Biochemist: What are the two sequences?

Structural biologist: The target is an NTF2-related export protein-like sequence from Temnothorax, possibly a single domain: MVLCIFNAYDFDNKHLQNLLDPTIAKVRDFTQLYYEFLDNNRDMVLSMYVDHSFVIWNEHTIAGKEEIKNLWQKLPTSRHMMDSFEAYAIAADQTIFMVKINGFVEYEGYRRLKIRNNLMITAVDNSLKVVNDSIRVTLDNITTSL

The starting design is a 90-residue minibinder: MENLLDVPEGDKLTKKELKSIKKAFKAMKKNGGTALFNIALGQGDEEFEEELKEKVKEARELYKKAKSEEEAKEKVAKLFLEFFDKKINE

Folding the sequences together gives this model.
Amino acid sequence: MVLCIFNAYDFDNKHLQNLLDPTIAKVRDFTQLYYEFLDNNRDMVLSMYVDHSFVIWNEHTIAGKEEIKNLWQKLPTSRHMMDSFEAYAIAADQTIFMVKINGFVEYEGYRRLKIRNNLMITAVDNSLKVVNDSIRVTLDNITTSL
Amino acid sequence: MENLLDVPEGDKLTKKELKSIKKAFKAMKKNGGTALFNIALGQGDEEFEEELKEKVKEARELYKKAKSEEEAKEKVAKLFLEFFDKKINE
């Protein structure tokens, strides 16, 4: 039985399961690898998607692996810094995870930006895949000129 | 796409961003919204996040009262589409 996301989601509890939980640790390691590929080996990140994966980048919706490849090719070299990580197992059989990440990203030639990712991750045949990465990138409002 | 790094200054979702989320939600509503509700969570300002949390609570009640999973999915999809339409037209 697929557990409804609304039954598993606890709005008042900002802390998820213990990060030492082996399943949550696996999801965290997968997420760190995802950013490592985006930063250091972008061609490999496409292996982390499925055919129907999509990305939202601010106001843009990018659907399918080819369009996602084009998105990543248009961005300069990046360095991601994960500031916070929250993960939810949203199916009882642990086949679907929601991950919320807040952090920063530095693109070559640009100042540091604030970034927020909502990942939908599935487990299929002992493999994790990103079905969706919903990304909001904004100015980092640190005042440096004063 | 050449404006990918011309980014918003603040936390409030713009109308263009809300429209993009709505389009993604409509494209995936047949999945019962499991993947789609996560698209917007944590992406807006405090007011938006509180309103979204209230809509998720309403969706829980629709799932409890529905006669079938398909009925629940239809009602929840309508709930979130109406919410996004409201936010877009503010």

No binding was measured; every structure and outcome here is a computed prediction.

Biochemist: Where does the binder sit?

Structural biologist: Its N-terminal loop runs past target Trp57, Leu75 and Leu139. Helices 1 and 2 lie against the target's strands, around Phe54, Thr61, Met120 and Arg136, while helix 3 meets target Phe6 and Phe11. Each round is compared with the template, the best design so far.

Biochemist: What does Q43I do, in helix 2?

Structural biologist: It ranks about level, so the template stays. Gln43 hydrogen-bonds with target Arg116, Ser134 and Arg136, whereas isoleucine only rests against Arg136. Those bonds appear dispensable.

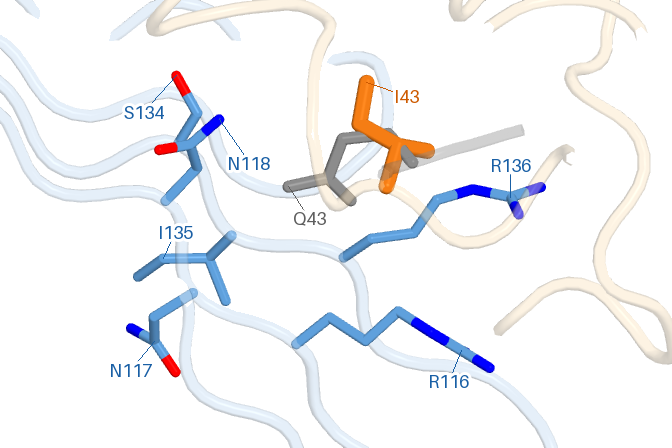
Q43I near target Arg116, Ser134 and Arg136, with the old side chain gray, the new one orange and target residues blue. Here and below, any dashes link polar atoms that lie close in one sampled model; only those that persist from model to model count as bonds in the text.

Biochemist: And A27I with F37E?

Structural biologist: The pair is predicted to bind more tightly and becomes the template. In helix 1, Ala27 has no steady partner, but the longer isoleucine reaches target Phe54. In helix 2, glutamate trades Phe37's contacts with target Ile5 and Phe6 for a hydrogen bond to target Tyr9. Either mutation could be responsible.

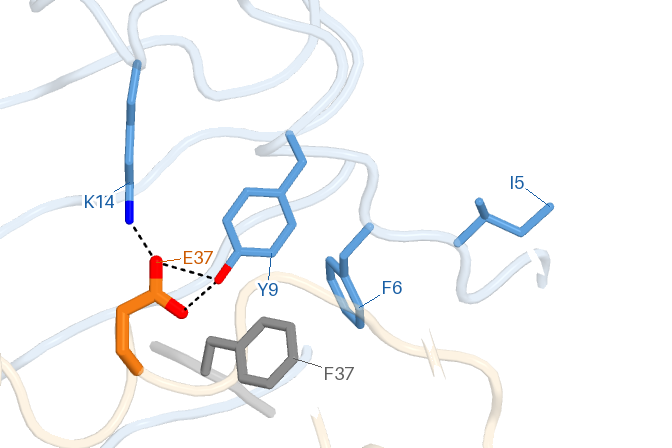
F37E beside target Ile5, Phe6 and Tyr9.

Biochemist: What about G44S, in helix 2?

Structural biologist: It ranks far lower. Gly44 just grazes target Arg116, and with serine the binder has no reliable placement. Perhaps a side chain doesn't fit, though the contacts don't establish that.

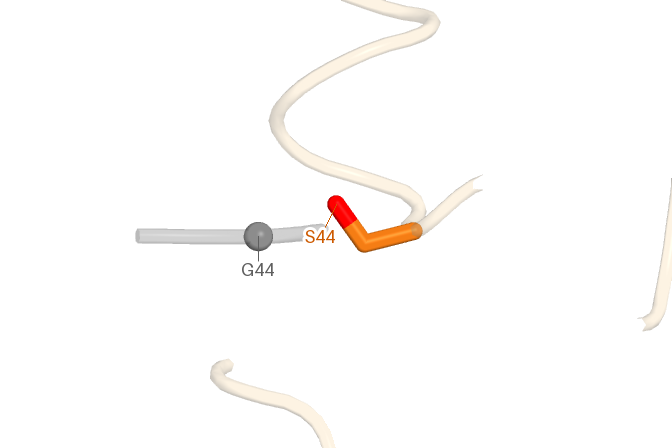
G44S laid onto the template's pose, with no target residue close enough to draw.

Biochemist: Suppose G44S comes with F48Y, further along that helix?

Structural biologist: Predicted binding is again much worse. Phe48 has no steady target contact to lose, and the variant's pose is uncertain, as with serine alone.

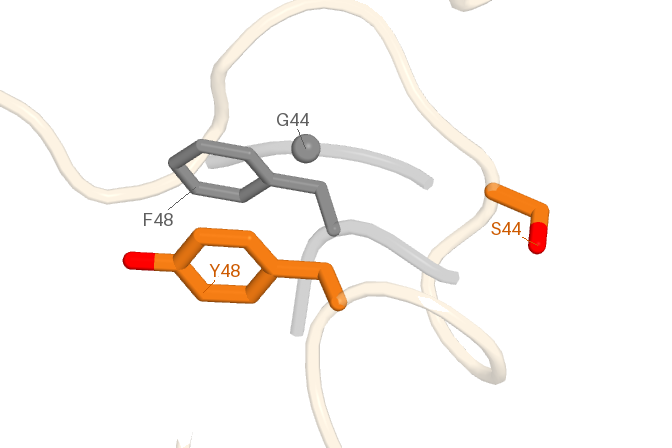
G44S and F48Y laid onto the template's pose, with no target residue in range.

Biochemist: And F48Y by itself?

Structural biologist: Expected affinity is essentially unchanged, and it isn't kept. Neither ring steadily engages the target, which points to serine as the previous round's problem.

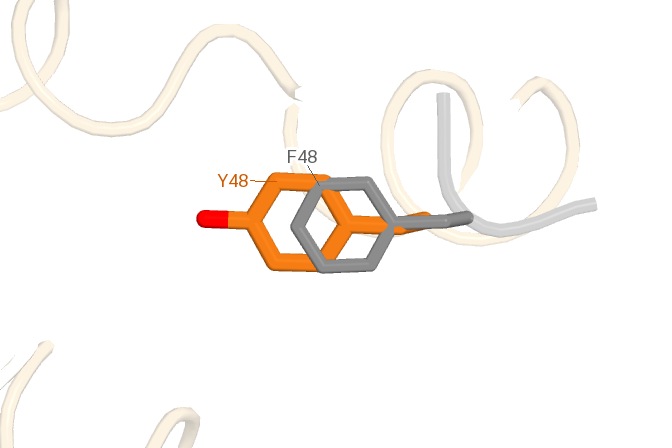
F48Y, with no target residue near enough to show.

Biochemist: How does K23Y fare, in helix 1?

Structural biologist: It ranks about the same and is left behind. Lysine and tyrosine both lean on target Thr61, so the ring finds no new partner.

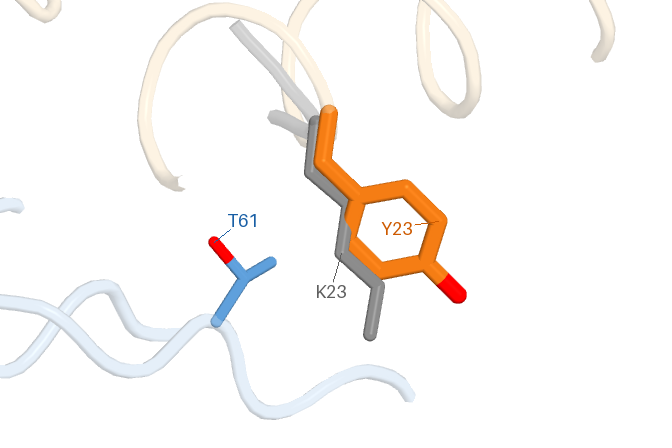
K23Y next to target Thr61.

Biochemist: What if E9D accompanies G44S?

Structural biologist: That is expected to hurt badly. Glu9, in the N-terminal loop, lies against target Leu139, but the variant can't be placed with confidence. Serine alone does that too, so aspartate's effect is unknown.

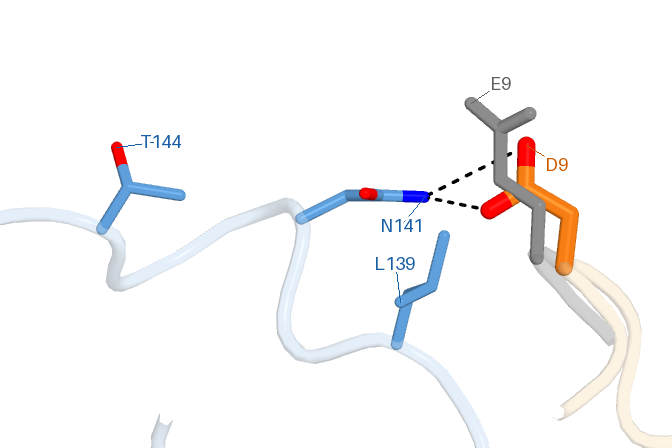
E9D near target Leu139, Asn141 and Thr144.

Biochemist: What happens with D45Y, in helix 2?

Structural biologist: It is expected to enhance affinity and becomes the template. Asp45 has no steady contact, while tyrosine lightly brushes target Ile56, Arg116, Asn118 and Ser134. The binder shifts, bringing its Ile27, Leu36 and Glu37 against target Ala63, Ile96 and Met120, respectively, although its Asp11 loses a salt bridge to target Arg116. The gain may come from this reseating as much as from the ring.

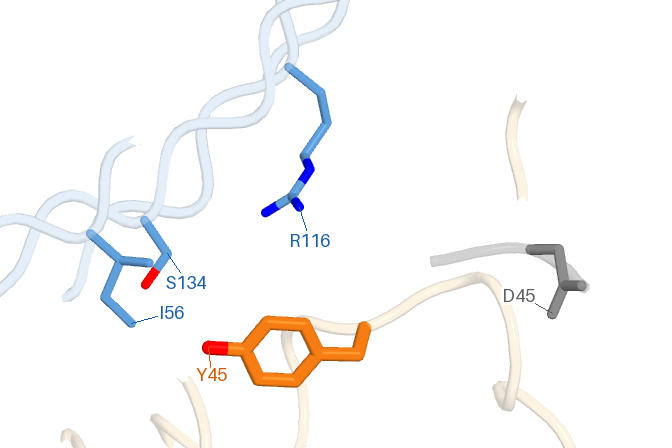
D45Y near target Ile56, Arg116 and Ser134, with the old binder laid onto the new pose.

Biochemist: And M1Q, at the N-terminus?

Structural biologist: It is predicted to bind far more weakly, and the pose becomes uncertain. Met1 only skims target Lys74, too little contact to explain this.

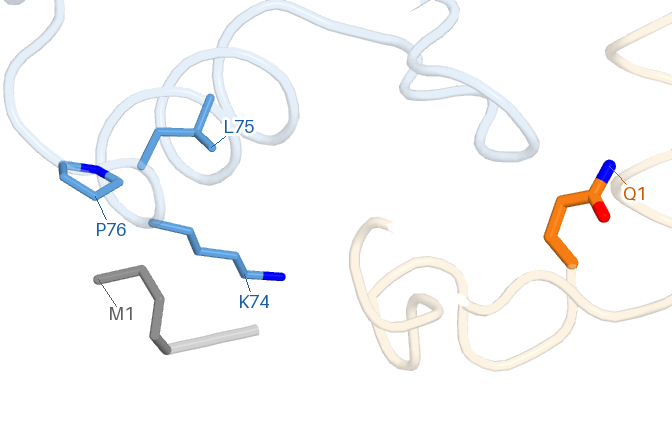
M1Q laid onto the template's pose, near target Lys74, Leu75 and Pro76.

Biochemist: What about L4V, in the same loop?

Structural biologist: The ranking hardly moves, so leucine stays. Valine keeps the backbone hydrogen bond and packing with target Trp57 but gives up target Leu71, Lys74 and Leu75. The tryptophan seems the more important partner.

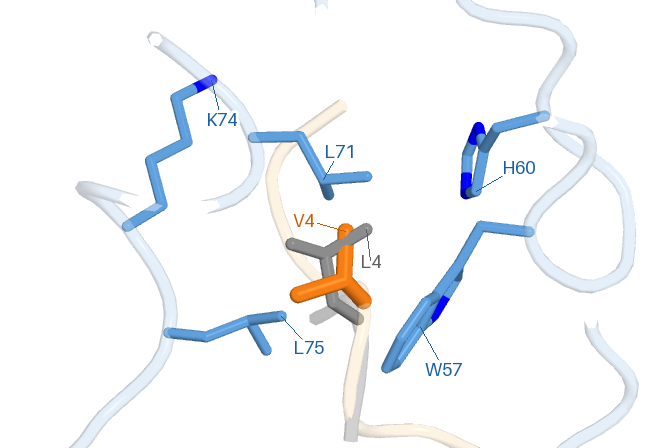
L4V among target Trp57, Leu71, Lys74 and Leu75.

Biochemist: And next door, L5F?

Structural biologist: That ranks much lower. Leu5 nestles among target Leu75, Pro76, Tyr107 and Tyr110. Phenylalanine loses Pro76 and picks up target Trp57 and Leu113, but the binder shifts, and its Ile27 and Ala40 leave target Ala63 and Ile90. The ring may be too bulky for the existing fit.

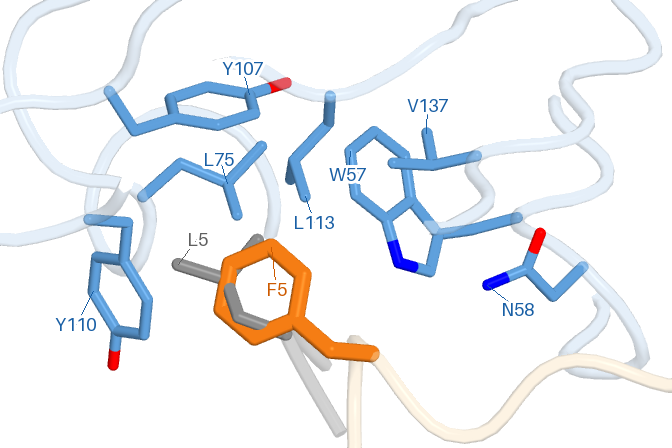
L5F among target Trp57, Leu75, Tyr107, Tyr110 and Leu113.

Biochemist: What does V56I do, in helix 3?

Structural biologist: It is expected to reduce affinity sharply. Valine touches target Phe11, while isoleucine meets target Phe6 instead, and binder Ala40 loses target Ile90 and Met120. The extra carbon may disturb how helix 2 sits.

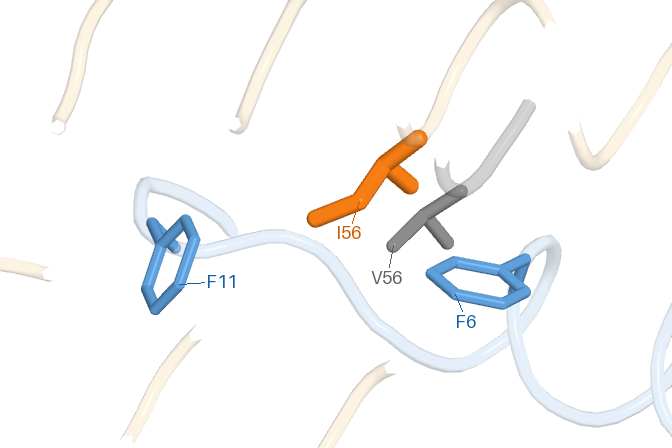
V56I with target Phe6 and Phe11.

Biochemist: Back in the N-terminal loop, P8E?

Structural biologist: Predicted binding is far weaker. Pro8 shares a backbone hydrogen bond with target Leu139, and glutamate leaves no dependable pose. Proline's rigidity may hold the loop in shape for that bond.

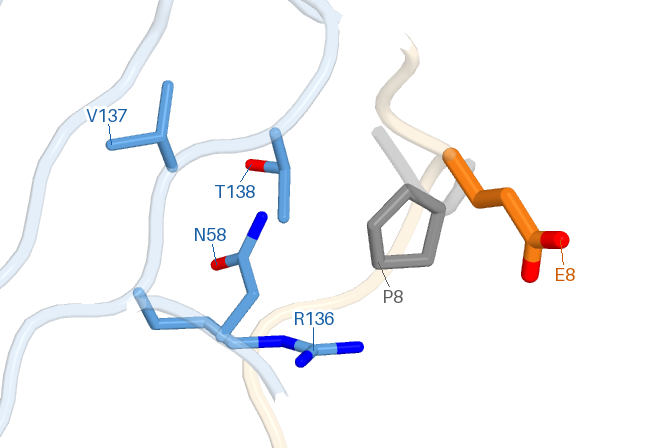
P8E near target Arg136, Val137 and Thr138.

Biochemist: How about V7I together with A40G?

Structural biologist: The pair ranks far lower, without a trustworthy placement. Val7, in the loop, lies along target Val137, Thr138 and Leu139, and Ala40, in helix 2, meets target Ile90 and Met120. Isoleucine could crowd its site or glycine loosen the helix; this round can't separate them.

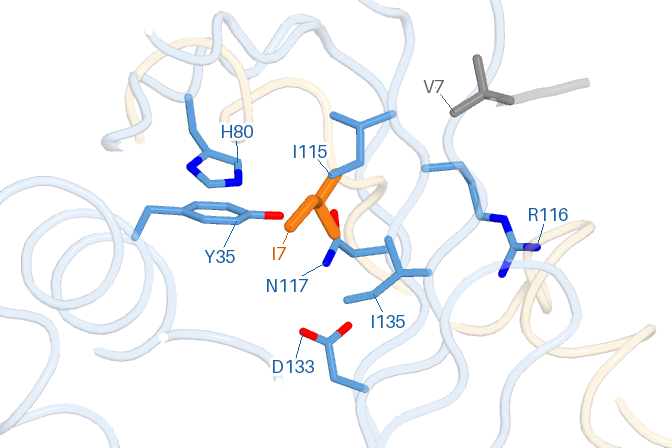
V7I laid onto the template's pose, with target residues including Ile115, Arg116 and Ile135.

Biochemist: And Q43M?

Structural biologist: It is predicted to bind better and becomes the template. Since the shift with D45Y, Gln43 only grazes target Phe11 and Ile90. Methionine settles against target Ile90 and Met98, and binder Tyr45 firms up against target Ile56. A flexible, nonpolar chain plausibly suits this greasy patch better than an amide. The earlier isoleucine faced different neighbors, so it isn't directly comparable.

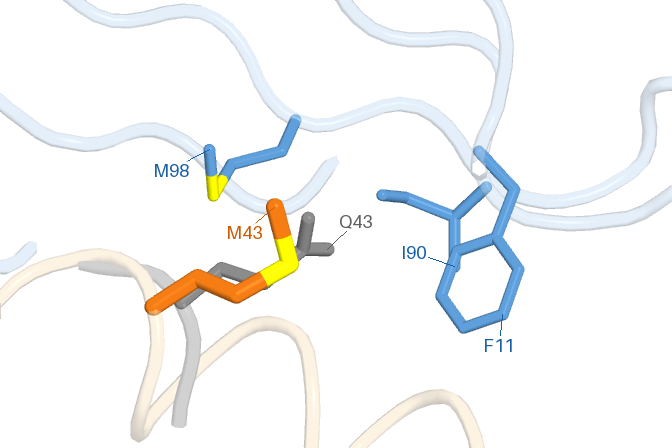
Q43M with target Phe11, Ile90 and Met98.

Biochemist: What about I27K?

Structural biologist: It is expected to hurt. Both side chains reach target Ala63, but binder Leu41 and Tyr45 lose target Phe54 and Ile56. A charge may sit poorly beside this nonpolar surface.

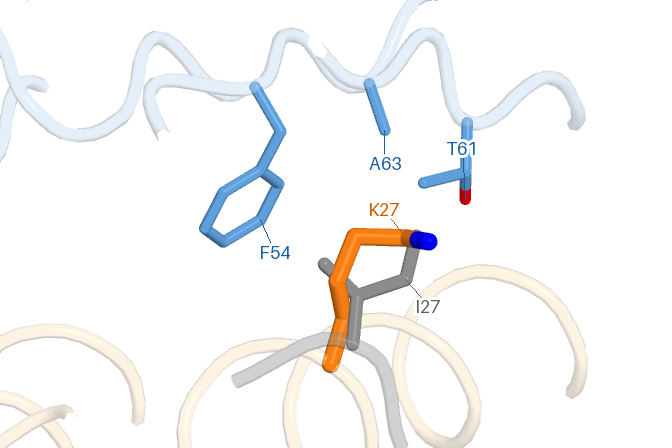
I27K near target Phe54, Thr61 and Ala63.

Biochemist: And S20A, in helix 1, with F48Y?

Structural biologist: Predicted affinity stays about level, and neither is kept. Alanine drops Ser20's side-chain hydrogen bonds to target Glu59, His60 and Thr61 but retains the backbone bond to Thr61. Phe48 now lies against target Arg116 and Arg136, and tyrosine keeps only Arg116. Unless the effects cancel, neither loss matters much.

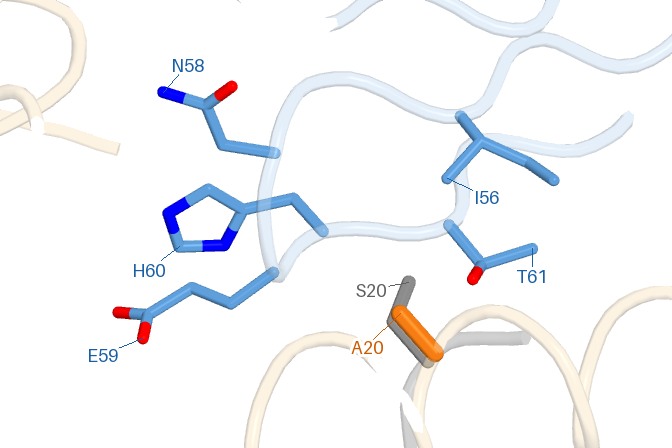
S20A beside target Glu59, His60 and Thr61.

Biochemist: What about Y45F with F48L?

Structural biologist: They rank alongside the template, which stays. Phe45 keeps tyrosine's contacts with target Ile56 and Ser134, suggesting the hydroxyl is optional. Leu48 holds target Arg116 but lets go of Arg136.

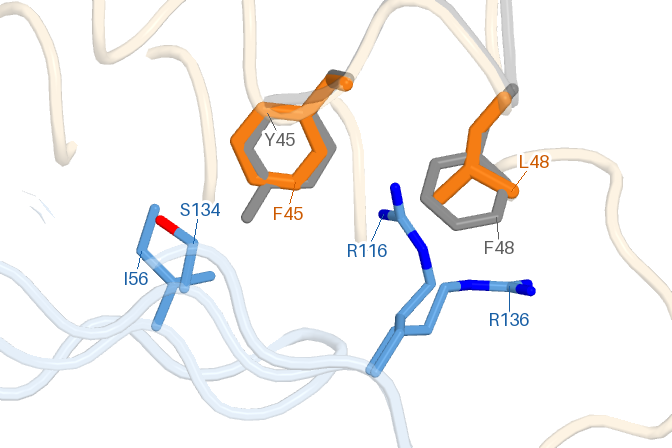
Y45F and F48L with target Ile56, Arg116, Ser134 and Arg136.

Biochemist: And Y45G?

Structural biologist: It is predicted to bind much worse. Glycine loses target Ile56 and Ser134 and merely brushes Arg116. The binder shifts, pulling its Ile27 off target Ala63 and its Leu36 off target Ile90 and Ala91. Taken with the aspartate and phenylalanine results, this suggests the ring helps seat the binder.

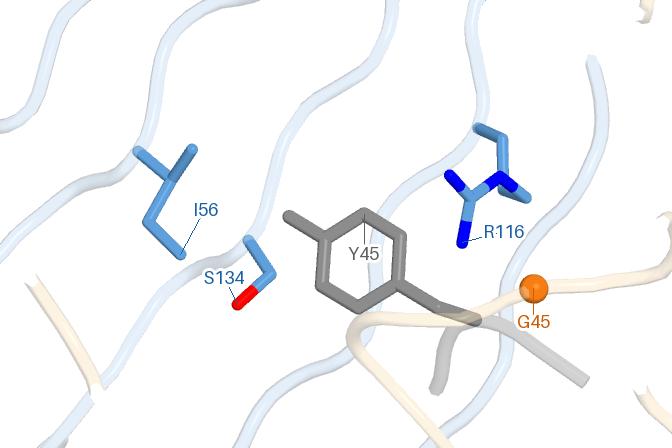
Y45G near target Ile56, Arg116 and Ser134.

Biochemist: Which design comes out best overall?

Structural biologist: The one carrying A27I, F37E, D45Y and Q43M, which ranks far above the start and has a confidently predicted interface: MENLLDVPEGDKLTKKELKSIKKAFKIMKKNGGTALENIALGMGYEEFEEELKEKVKEARELYKKAKSEEEAKEKVAKLFLEFFDKKINE

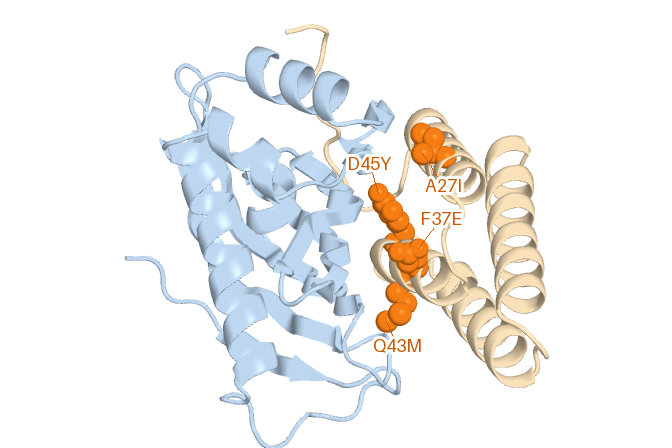
The final complex, with the target pale blue, the binder pale orange and side chains that differ from the start as orange spheres.

Biochemist: So what does this target want from a binder?

Structural biologist: The predictions favor nonpolar coverage of its strands: an aromatic ring at binder position 45 against target Ile56, methionine at 43 against target Ile90 and Met98, and isoleucine over lysine at 27, by target Ala63. Binder Glu37 meets target Met120, though its own contribution is never isolated.

They also favor preserving the binder's N-terminal loop, with Met1, Leu5 against target Tyr107 and Tyr110, and Pro8 bonded to target Leu139. Binder Glu17 and Glu47 form modelled salt bridges with target Arg136 and Lys100, but neither is tested. Binder positions 4, 20, 23 and 48 tolerate the substitutions tried.

The predictions argue against serine at binder position 44, glycine at 45, lysine at 27, glutamine at 1, glutamate at 8, and V7I combined with A40G. Even nonpolar bulk can be unwelcome, as phenylalanine at 5 and isoleucine at 56 suggest.